# Mutating a minibinder against a hemerythrin domain-containing protein

The target, a hemerythrin domain-containing protein from Actinomycetes: MTGTMIQHDVVDLLIEQHAQIRDLFGAVEAATGDARRDAFRRLVTLLAVHETAEEQVVRPLTRLSVDGGNQIADDRLAEEHDAKQTLATLEEMGPDAPEFPRLLDQLRVDVLDHASKEEAYEFRYLRRNVPAVQLRALTAAVKAAEAIAPTHPHPGVESATANTLAGPALSLFDRIKDLARKAISDNS

The starting binder, 63 residues long: QKLTEEEQAEEFEELVEAFLKAFKKEKPENGDDSYSFYYSSSGKSLIFIFQLLVMTFLIRIKQ

Computed backbone of the complex, before any changes:
């Protein structure tokens, strides 16, 4: 089958989006006026849906699968929270504000550093430890999460969700594990 | 009758597509961007279902 490029898995997708984000930061920095506003709108949309999808799909996988995964996931979520606050501030002030270039550069550095950590640790783990066919199936989950996600930053949602979900999410997780075991046992 | 990894992936992809169709169907036609519906009680219920679907799949991967 010559369609081997269609073997893109979720890691390929997320790395491609990291590259698109990097390019959009450059486009915003290089542009002025309406072009800058348009580039910034695209950056906001991509960051918002990209990070939301990671929160829905990647962070739970990290918690379940990686030694020390809860701390790793918490660190990434804290970084996303900070990035959402900075992005919201940039949206509020607008691209013509005197502080916009400096704060945009701060955001760029933080977002690209965040992406680098994901590629070095979480994504590398996924490629090594998740079967290829299942890793490709997670692409569908990320695409769905992005398709339904808000297109603007909403600071505090991931933090409140994380704190609220820490207790209830662990209880729900235990119930899901019990249901999964029962489903497997009933099918034996 | 344990599902193979391939069968699990296919089942998951089908359920994800079904979820996406259900979410888009429930979102109001004249709604704002995704934000208003996403954080509404109906939207939150659908997101919870998606999270359960993803978590169930992830648990199967780990096992």
């Amino acid at each position: 089958m010559t369609g081997t490029m269609i073997q893109h898995d979720v890691v390929d997708l997320l790395i491609e989006q990291h590259a698109q984000i990097r390019d959009l930061f450059g486009a915003v920095e290089a542009a002025t006026g309406d072009a800058r506003r348009d580039a910034f709108r695209r950056l906001v949309t991509l960051l918002a849906v990209h990070e939301t999808a990671e929160e829905q799909v990647v962070r739970p996988l990290t918690r379940l699968s990686v030694d020390g995964g809860n701390q790793i996931a918490d660190d990434r979520l804290a970084e996303e929270h900070d990035a959402k606050q900075t992005l919201a501030t940039l949206e509020e002030m607008g691209p013509d504000a005197p502080e916009f270039p400096r704060l945009l550069d701060q955001l760029r550095v933080d977002v690209l550093d965040h992406a680098s950590k994901e590629e070095a640790y979480e994504f590398r783990y996924l490629r090594r430890n998740v079967p290829a066919v299942q890793l490709r199936a997670l692409t569908a989950a990320v695409k769905a999460a992005e398709a339904i996600a808000p297109t603007h930053p909403h600071p505090g949602v991931e933090s409140a969700t994380a704190n609220t979900l820490a207790g209830p999410a662990l209880s729900l997780f235990d119930r899901i594990k019990d249901l999964a075991r029962k489903a497997i046992s009933d099918n034996s | 009758q344990k599902l193979t990894e391939e069968e699990q992936a296919e089942e998951f992809e089908e359920l994800v597509e079904a979820f996406l169709k259900a979410f888009k169907k429930e979102k109001p036609e004249n709604g704002d961007d995704s934000y208003s519906f996403y954080y509404s009680s109906s939207g939150k219920s659908l997101i919870f279902i998606f999270q359960l679907l993803v978590m169930t799949f992830l648990i199967r991967i780990k096992q």

The site is largely hydrophobic. One target helix presents A137, L138, A141, A144 and I148, with polar Q134 near one end. Beside it lie target Q56, V57, P60, L61 and L64, while a loop carries P150, T151 and H154. The binder meets the helical surface with helices 1 and 3, and the loop with helix 2.

All structures and outcomes here come from computational prediction, and no binding has been measured. Each round mutates the current lead, the best design so far.

## Round 1: Y35E

The Y35E variant's affinity is estimated to be higher than that of the starting design. In helix 2, tyrosine simply rests against target H154. Glutamate keeps that contact, reaches target P150, and hydrogen-bonds to H154 and to both the side chain and backbone of T151. A carboxylate probably suits this cluster of hydrogen-bond donors better than a ring does. Y35E is carried forward.

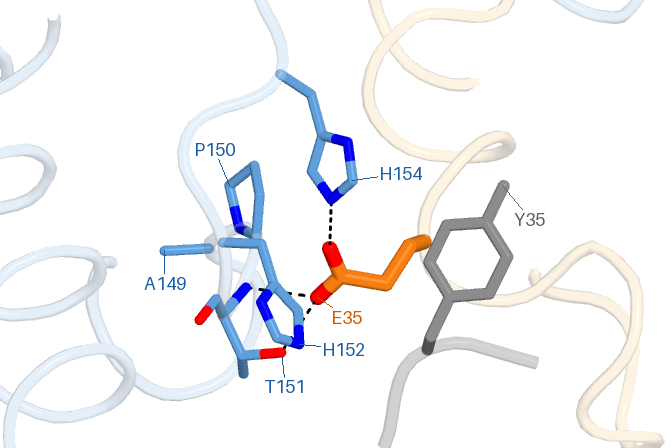
Y35E, with the old side chain gray, the new one orange, and target P150, T151, H152 and H154 blue. These views use one predicted model apiece and draw its polar contacts as dashes; some don't hold up in repeat predictions, and the text doesn't count them.

## Round 2: K62Q

Carrying K62Q, the binder is predicted to match the current lead. Lysine, at the end of helix 3, only grazes target L64 in the lead, and glutamine lies against target S65 instead. Trading one peripheral contact for another seems to gain nothing, so K62 stays.

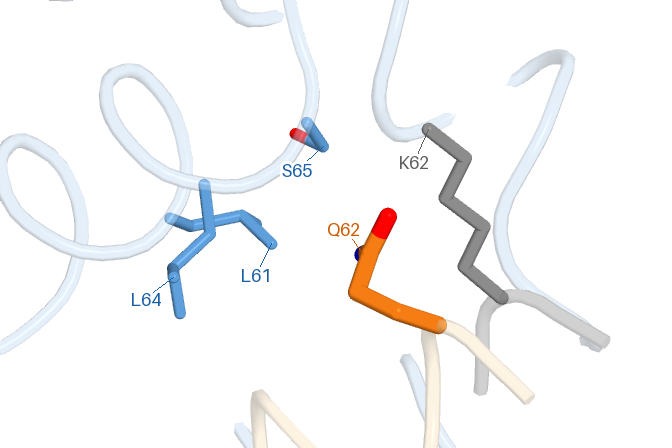
K62Q beside target L61, L64 and S65.

## Round 3: Q8N

With Q8N, modelled binding is about as tight as the current lead's. Asparagine is one methylene shorter than glutamine and loses the hydrogen bond from helix 1 to target Q134. That bond appears dispensable, perhaps because water can replace it. The lead is unchanged.

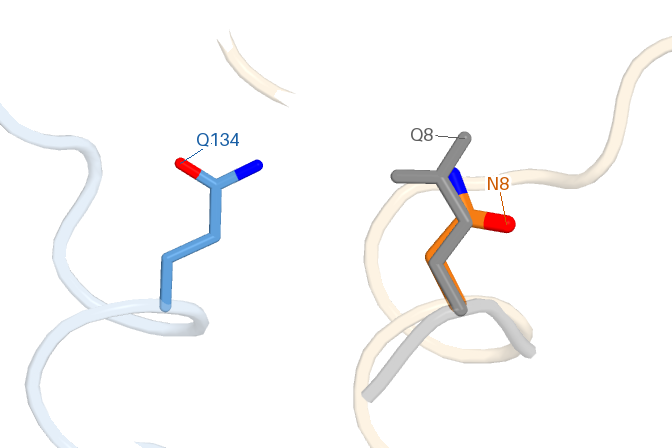
Q8N beside target Q134.

## Round 4: K25S, D33E and R60K

The affinity of the K25S, D33E and R60K variant is estimated to be close to the current lead's. Binder positions 25, in helix 1, and 33, in a loop, have no lasting target contact before or after. In helix 3, lysine preserves arginine's charge and its contact with target A183. Binder S41 gains a hydrogen bond to target N163 without evident benefit, and the mutations are dropped.

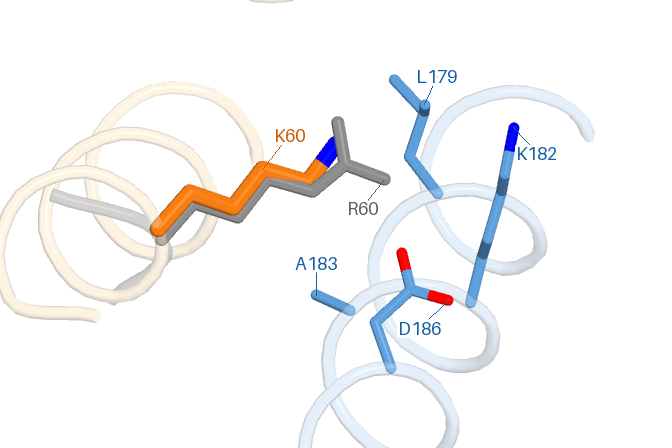
R60K among target L179, K182, A183 and D186.

## Round 5: Y38S, Y39L and L58V

The binder carrying Y38S, Y39L and L58V is predicted to underperform the current lead. In helix 2, S38 hydrogen-bonds to the backbone of target I148 but gives up tyrosine's bond to Q56 and its packing against I148 and A149. Binder L39 only brushes target H154, where tyrosine covers P150, H154 and V157. In helix 3, V58 no longer reaches target P60 or L138. Smaller side chains probably leave the interface underfilled, though this round cannot apportion the loss. None is kept.

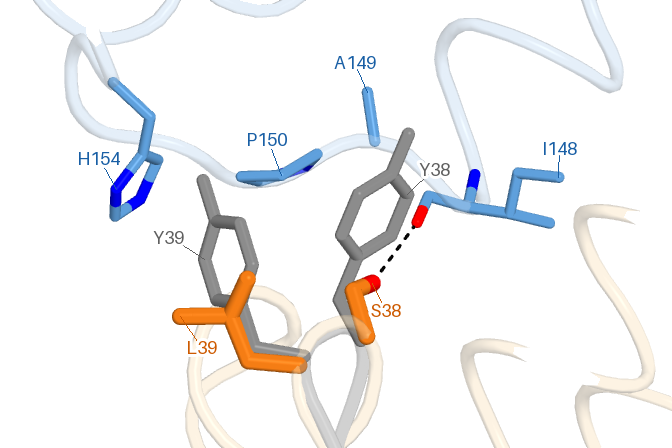
Y38S and Y39L near target I148, A149, P150 and H154, with the old binder superimposed on the new pose.

## Round 6: E5Q, S41G and Q63M

With E5Q, S41G and Q63M, the binder is expected to bind much like the current lead. Q5 in helix 1 still meets target P131, but binder positions 5 and 8 lose their hydrogen bonds to target Q134. G41 in helix 3 loses serine's bond to the backbone of target A162, and terminal M63 gives up a faint contact with target N187. These polar contacts seem to count for little, and the lead stands.

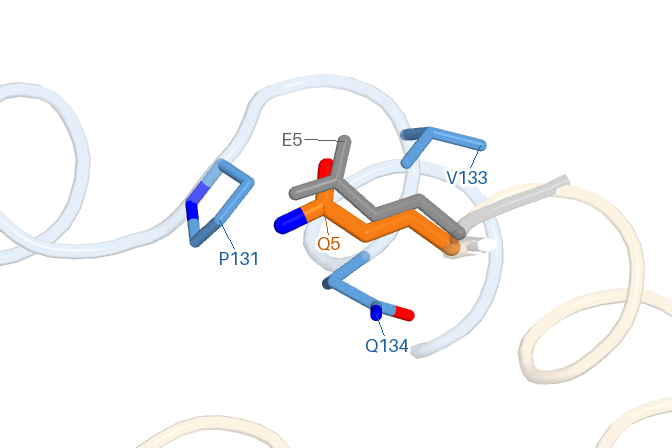
E5Q beside target P131, V133 and Q134.

## Round 7: S41R, S42P and L46Y

Estimated affinity for the S41R, S42P and L46Y variant is near that of the current lead. All three lie early in helix 3. Arginine forfeits the bond to the backbone of target A162, proline stays clear of the target as serine does, and tyrosine sits more fully against target A169 than leucine. The effects may be small or may cancel, and the set is not adopted.

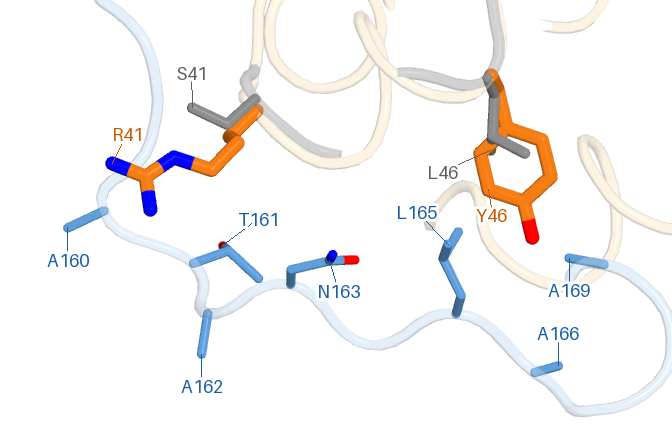
L46Y and S41R near target A162, N163, L165 and A169.

## Round 8: E26W, D33T and F57W

Bearing E26W, D33T and F57W, the binder falls behind the current lead in predicted binding. W26 in helix 1 adds a contact with target L165, while binder position 33 remains uninvolved. In helix 3, W57 meets target Q134, A137 and L138 just as phenylalanine does, but binder Q8 and I61 lose their respective contacts with target Q134 and V130. The larger ring may crowd its neighbours, although its effect is not isolated. All three are discarded.

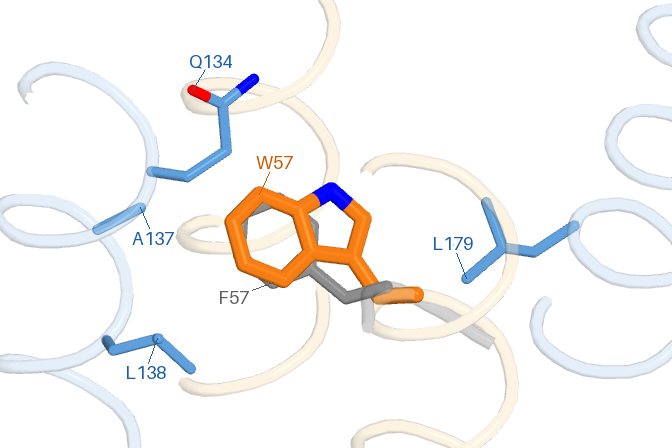
F57W among target Q134, A137, L138 and L179.

## Round 9: S34Q

As for S34Q, computed binding resembles the current lead's. Serine in helix 2 has no persistent target contact, whereas glutamine touches target I148 and hydrogen-bonds to the backbone at A147 and A149. Binder K62 also gains a backbone bond with target L64. However, binder E35 loses its bond to the side chain of target T151, which may offset the gains. S34 stays.

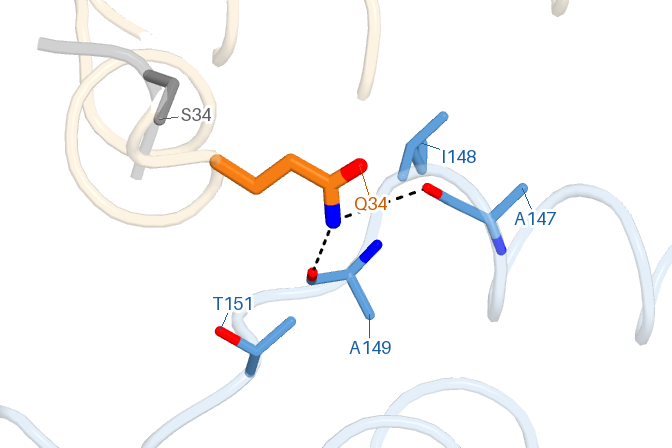
S34Q beside target A147, I148, A149 and T151.

## Round 10: M55L

The M55L variant's affinity is estimated to be similar to the current lead's. Methionine in helix 3 leans on target L64, which the shorter leucine scarcely reaches. Close packing here appears unnecessary, but the change offers no advantage and is left behind.

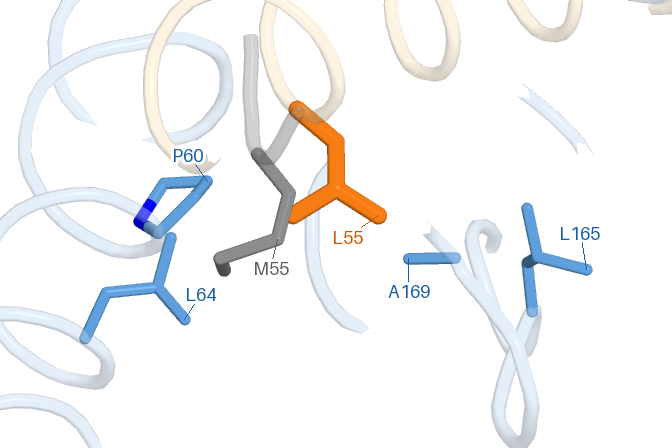
M55L with target P60, L64, L165 and A169.

## Round 11: Y38M

The binder carrying Y38M is predicted to bind less well than the current lead. Methionine retains target A149 and P150 but loses I148 and the hydrogen bond to Q56. Binder Y39 also slips off target P150, and new helix 3 contacts with target A160 and T161 do not make up the difference. Like serine in round 5, methionine cannot combine a broad ring with a far-reaching hydroxyl, which is probably what this position needs. Y38 is retained.

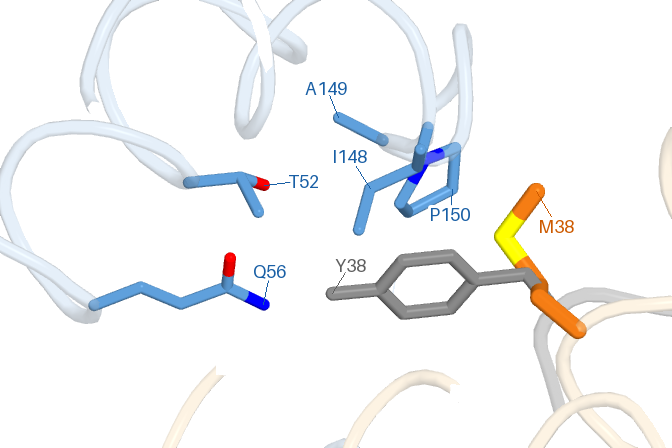
Y38M among target Q56, I148, A149 and P150.

## Round 12: F23Y, I47V and K62Q

With F23Y, I47V and K62Q, the binder is expected to bind more tightly than the current lead. Y23 in helix 1 keeps an aromatic ring on target I148. In helix 3, V47 meets target A160 in place of I148, binder F48 picks up target A162, and binder Q62 settles against target L64 and S65.

The smaller valine may let helix 3 sit more snugly. K62Q alone is neutral in round 2, suggesting that at least one other mutation is needed, but none can be credited individually. All three are carried forward.

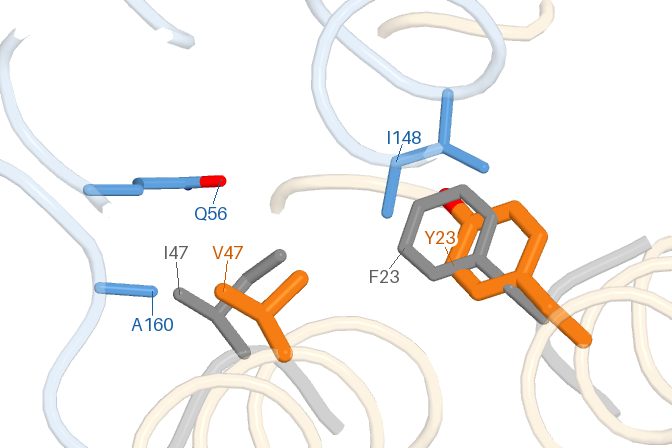
I47V and F23Y near target Q56, I148 and A160.

## Round 13: L52I

The L52I variant's estimated affinity is close to that of the new lead. Moving the side chain's branch point removes this helix 3 residue's contact with target F173, and binder L53 parts from target I176. These hydrophobic contacts apparently contribute little. L52 remains.

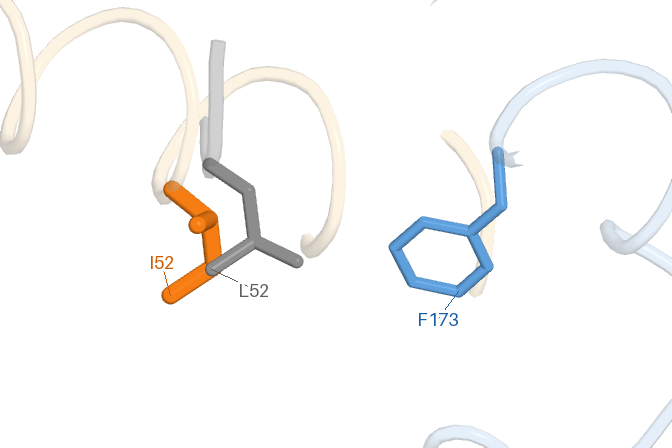
L52I beside target F173.

## Round 14: E5K, E29K and I61M

Carrying E5K, E29K and I61M, the binder matches the current lead in modelled binding. Binder K5 leaves target P131 and skims V133 and Q134, while binder loop position 29 stays off the interface. M61 in helix 3 keeps target Q134 but loses V130, and binder Q8 loses its hydrogen bond. This edge seems tolerant even of charge reversal. The lead is unchanged.

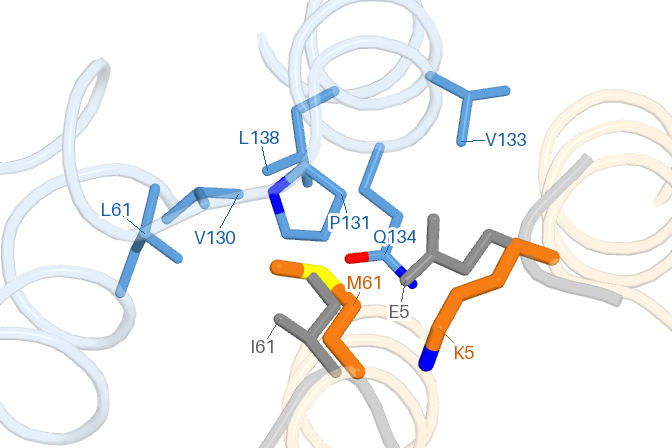
I61M and E5K near target V130, P131, V133 and Q134.

## Round 15: A9L

With A9L, predicted binding is looser than the current lead's. Both side chains touch target V133 from helix 1, but with leucine, binder E13 loses target A137. Binder Q8 also loses its bond to target Q134, while binder E5 trades target P131 for a bond to Q134. The Q8 and E5 losses are tolerated in round 14, so a likelier cause is that the extra bulk disturbs the seating of helix 1. A9 is kept.

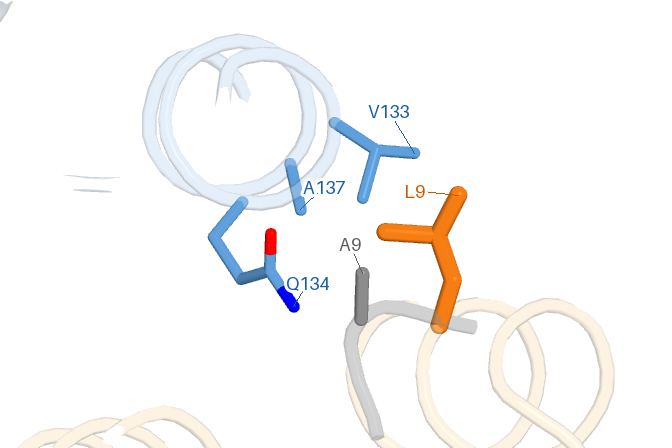
A9L beside target V133, Q134 and A137.

## Round 16: L58I

The L58I variant's affinity is estimated to be about level with the current lead's. Isoleucine holds target P60, L61 and L64 while releasing L138. This suggests that losing target L138 is not enough to explain round 5, where valine also loses P60 and both helix 2 tyrosines are replaced. Binder L58 stays.

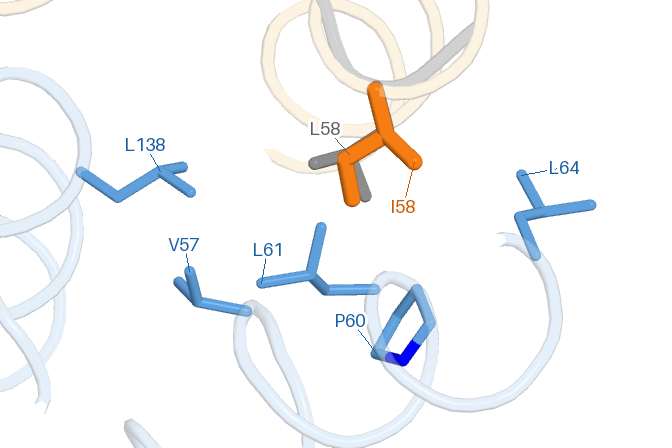
L58I among target P60, L61, L64 and L138.

## Round 17: E11K, L15F and F57A

The binder carrying E11K, L15F and F57A is predicted to underperform the current lead by a wide margin. In helix 1, positions 11 and 15 both lose touch with target L179. In helix 3, alanine cannot reach target Q134, A137 or L138. The binder shifts on the target, and its F19 separates from target L172. Removing the F57 ring plausibly leaves a hydrophobic gap, but the helix 1 mutations may share responsibility. None is kept.

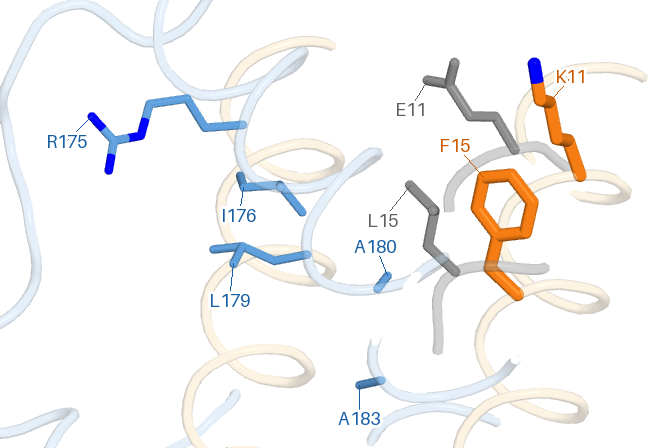
L15F and E11K near target R175, I176, L179 and A183.

## Round 18: I61M

With I61M alone, the binder is expected to bind about as tightly as the current lead. As in round 14, methionine keeps target Q134 and loses V130. Binder E5, Q8 and S45 also lose their contacts with target P131, Q134 and T164, respectively, which suggests that these are minor. The mutation is not adopted.

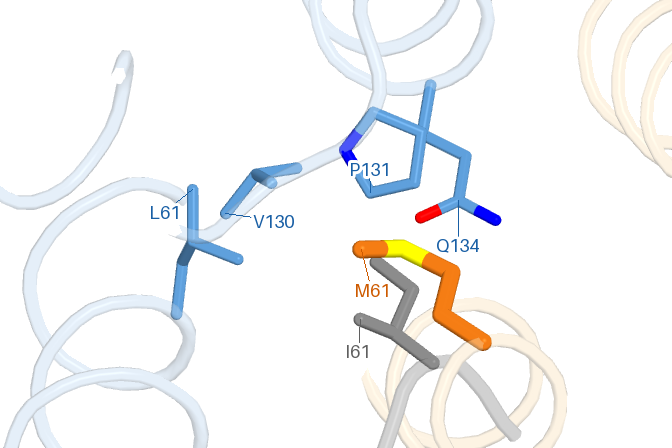
I61M among target L61, V130, P131 and Q134.

## The resulting design

The best design overall is the round 12 lead, carrying F23Y, Y35E, I47V and K62Q: QKLTEEEQAEEFEELVEAFLKAYKKEKPENGDDSESFYYSSSGKSLVFIFQLLVMTFLIRIQQ

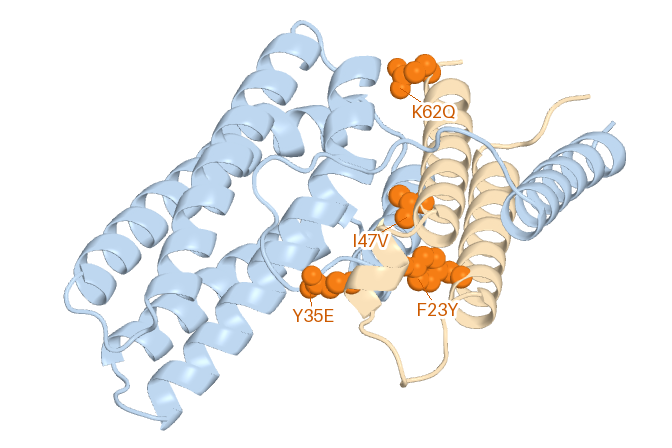
The final complex, with the target pale blue, the binder pale orange, and the side chains from F23Y, Y35E, I47V and K62Q as orange spheres.

## What this target wants from a binder

The predictions favor a hydrophobic face supported by well-placed hydrogen bonds from helix 2. Single mutations support glutamate at binder position 35, facing target T151 and H154; tyrosine at 38, bridging target Q56 and I148 to P150; and a small residue at 9, against target V133.

Grouped mutations suggest, less firmly, keeping binder L15, Y39 and F57, and adopting Y23, V47 and Q62 together. Position 58 accepts leucine or isoleucine. Binder F12, V16, F19, L20, I49 and F50 line the hydrophobic face in the confidently modelled interface, although no round tests them.

The predictions disfavor adding bulk at binder position 9 or replacing Y38 with methionine, and they counsel caution in enlarging or truncating F57. Peripheral hydrogen bonds from binder positions 5, 8, 41 and 45 come and go with little computed effect, so they are a poor reason to disturb the central packing.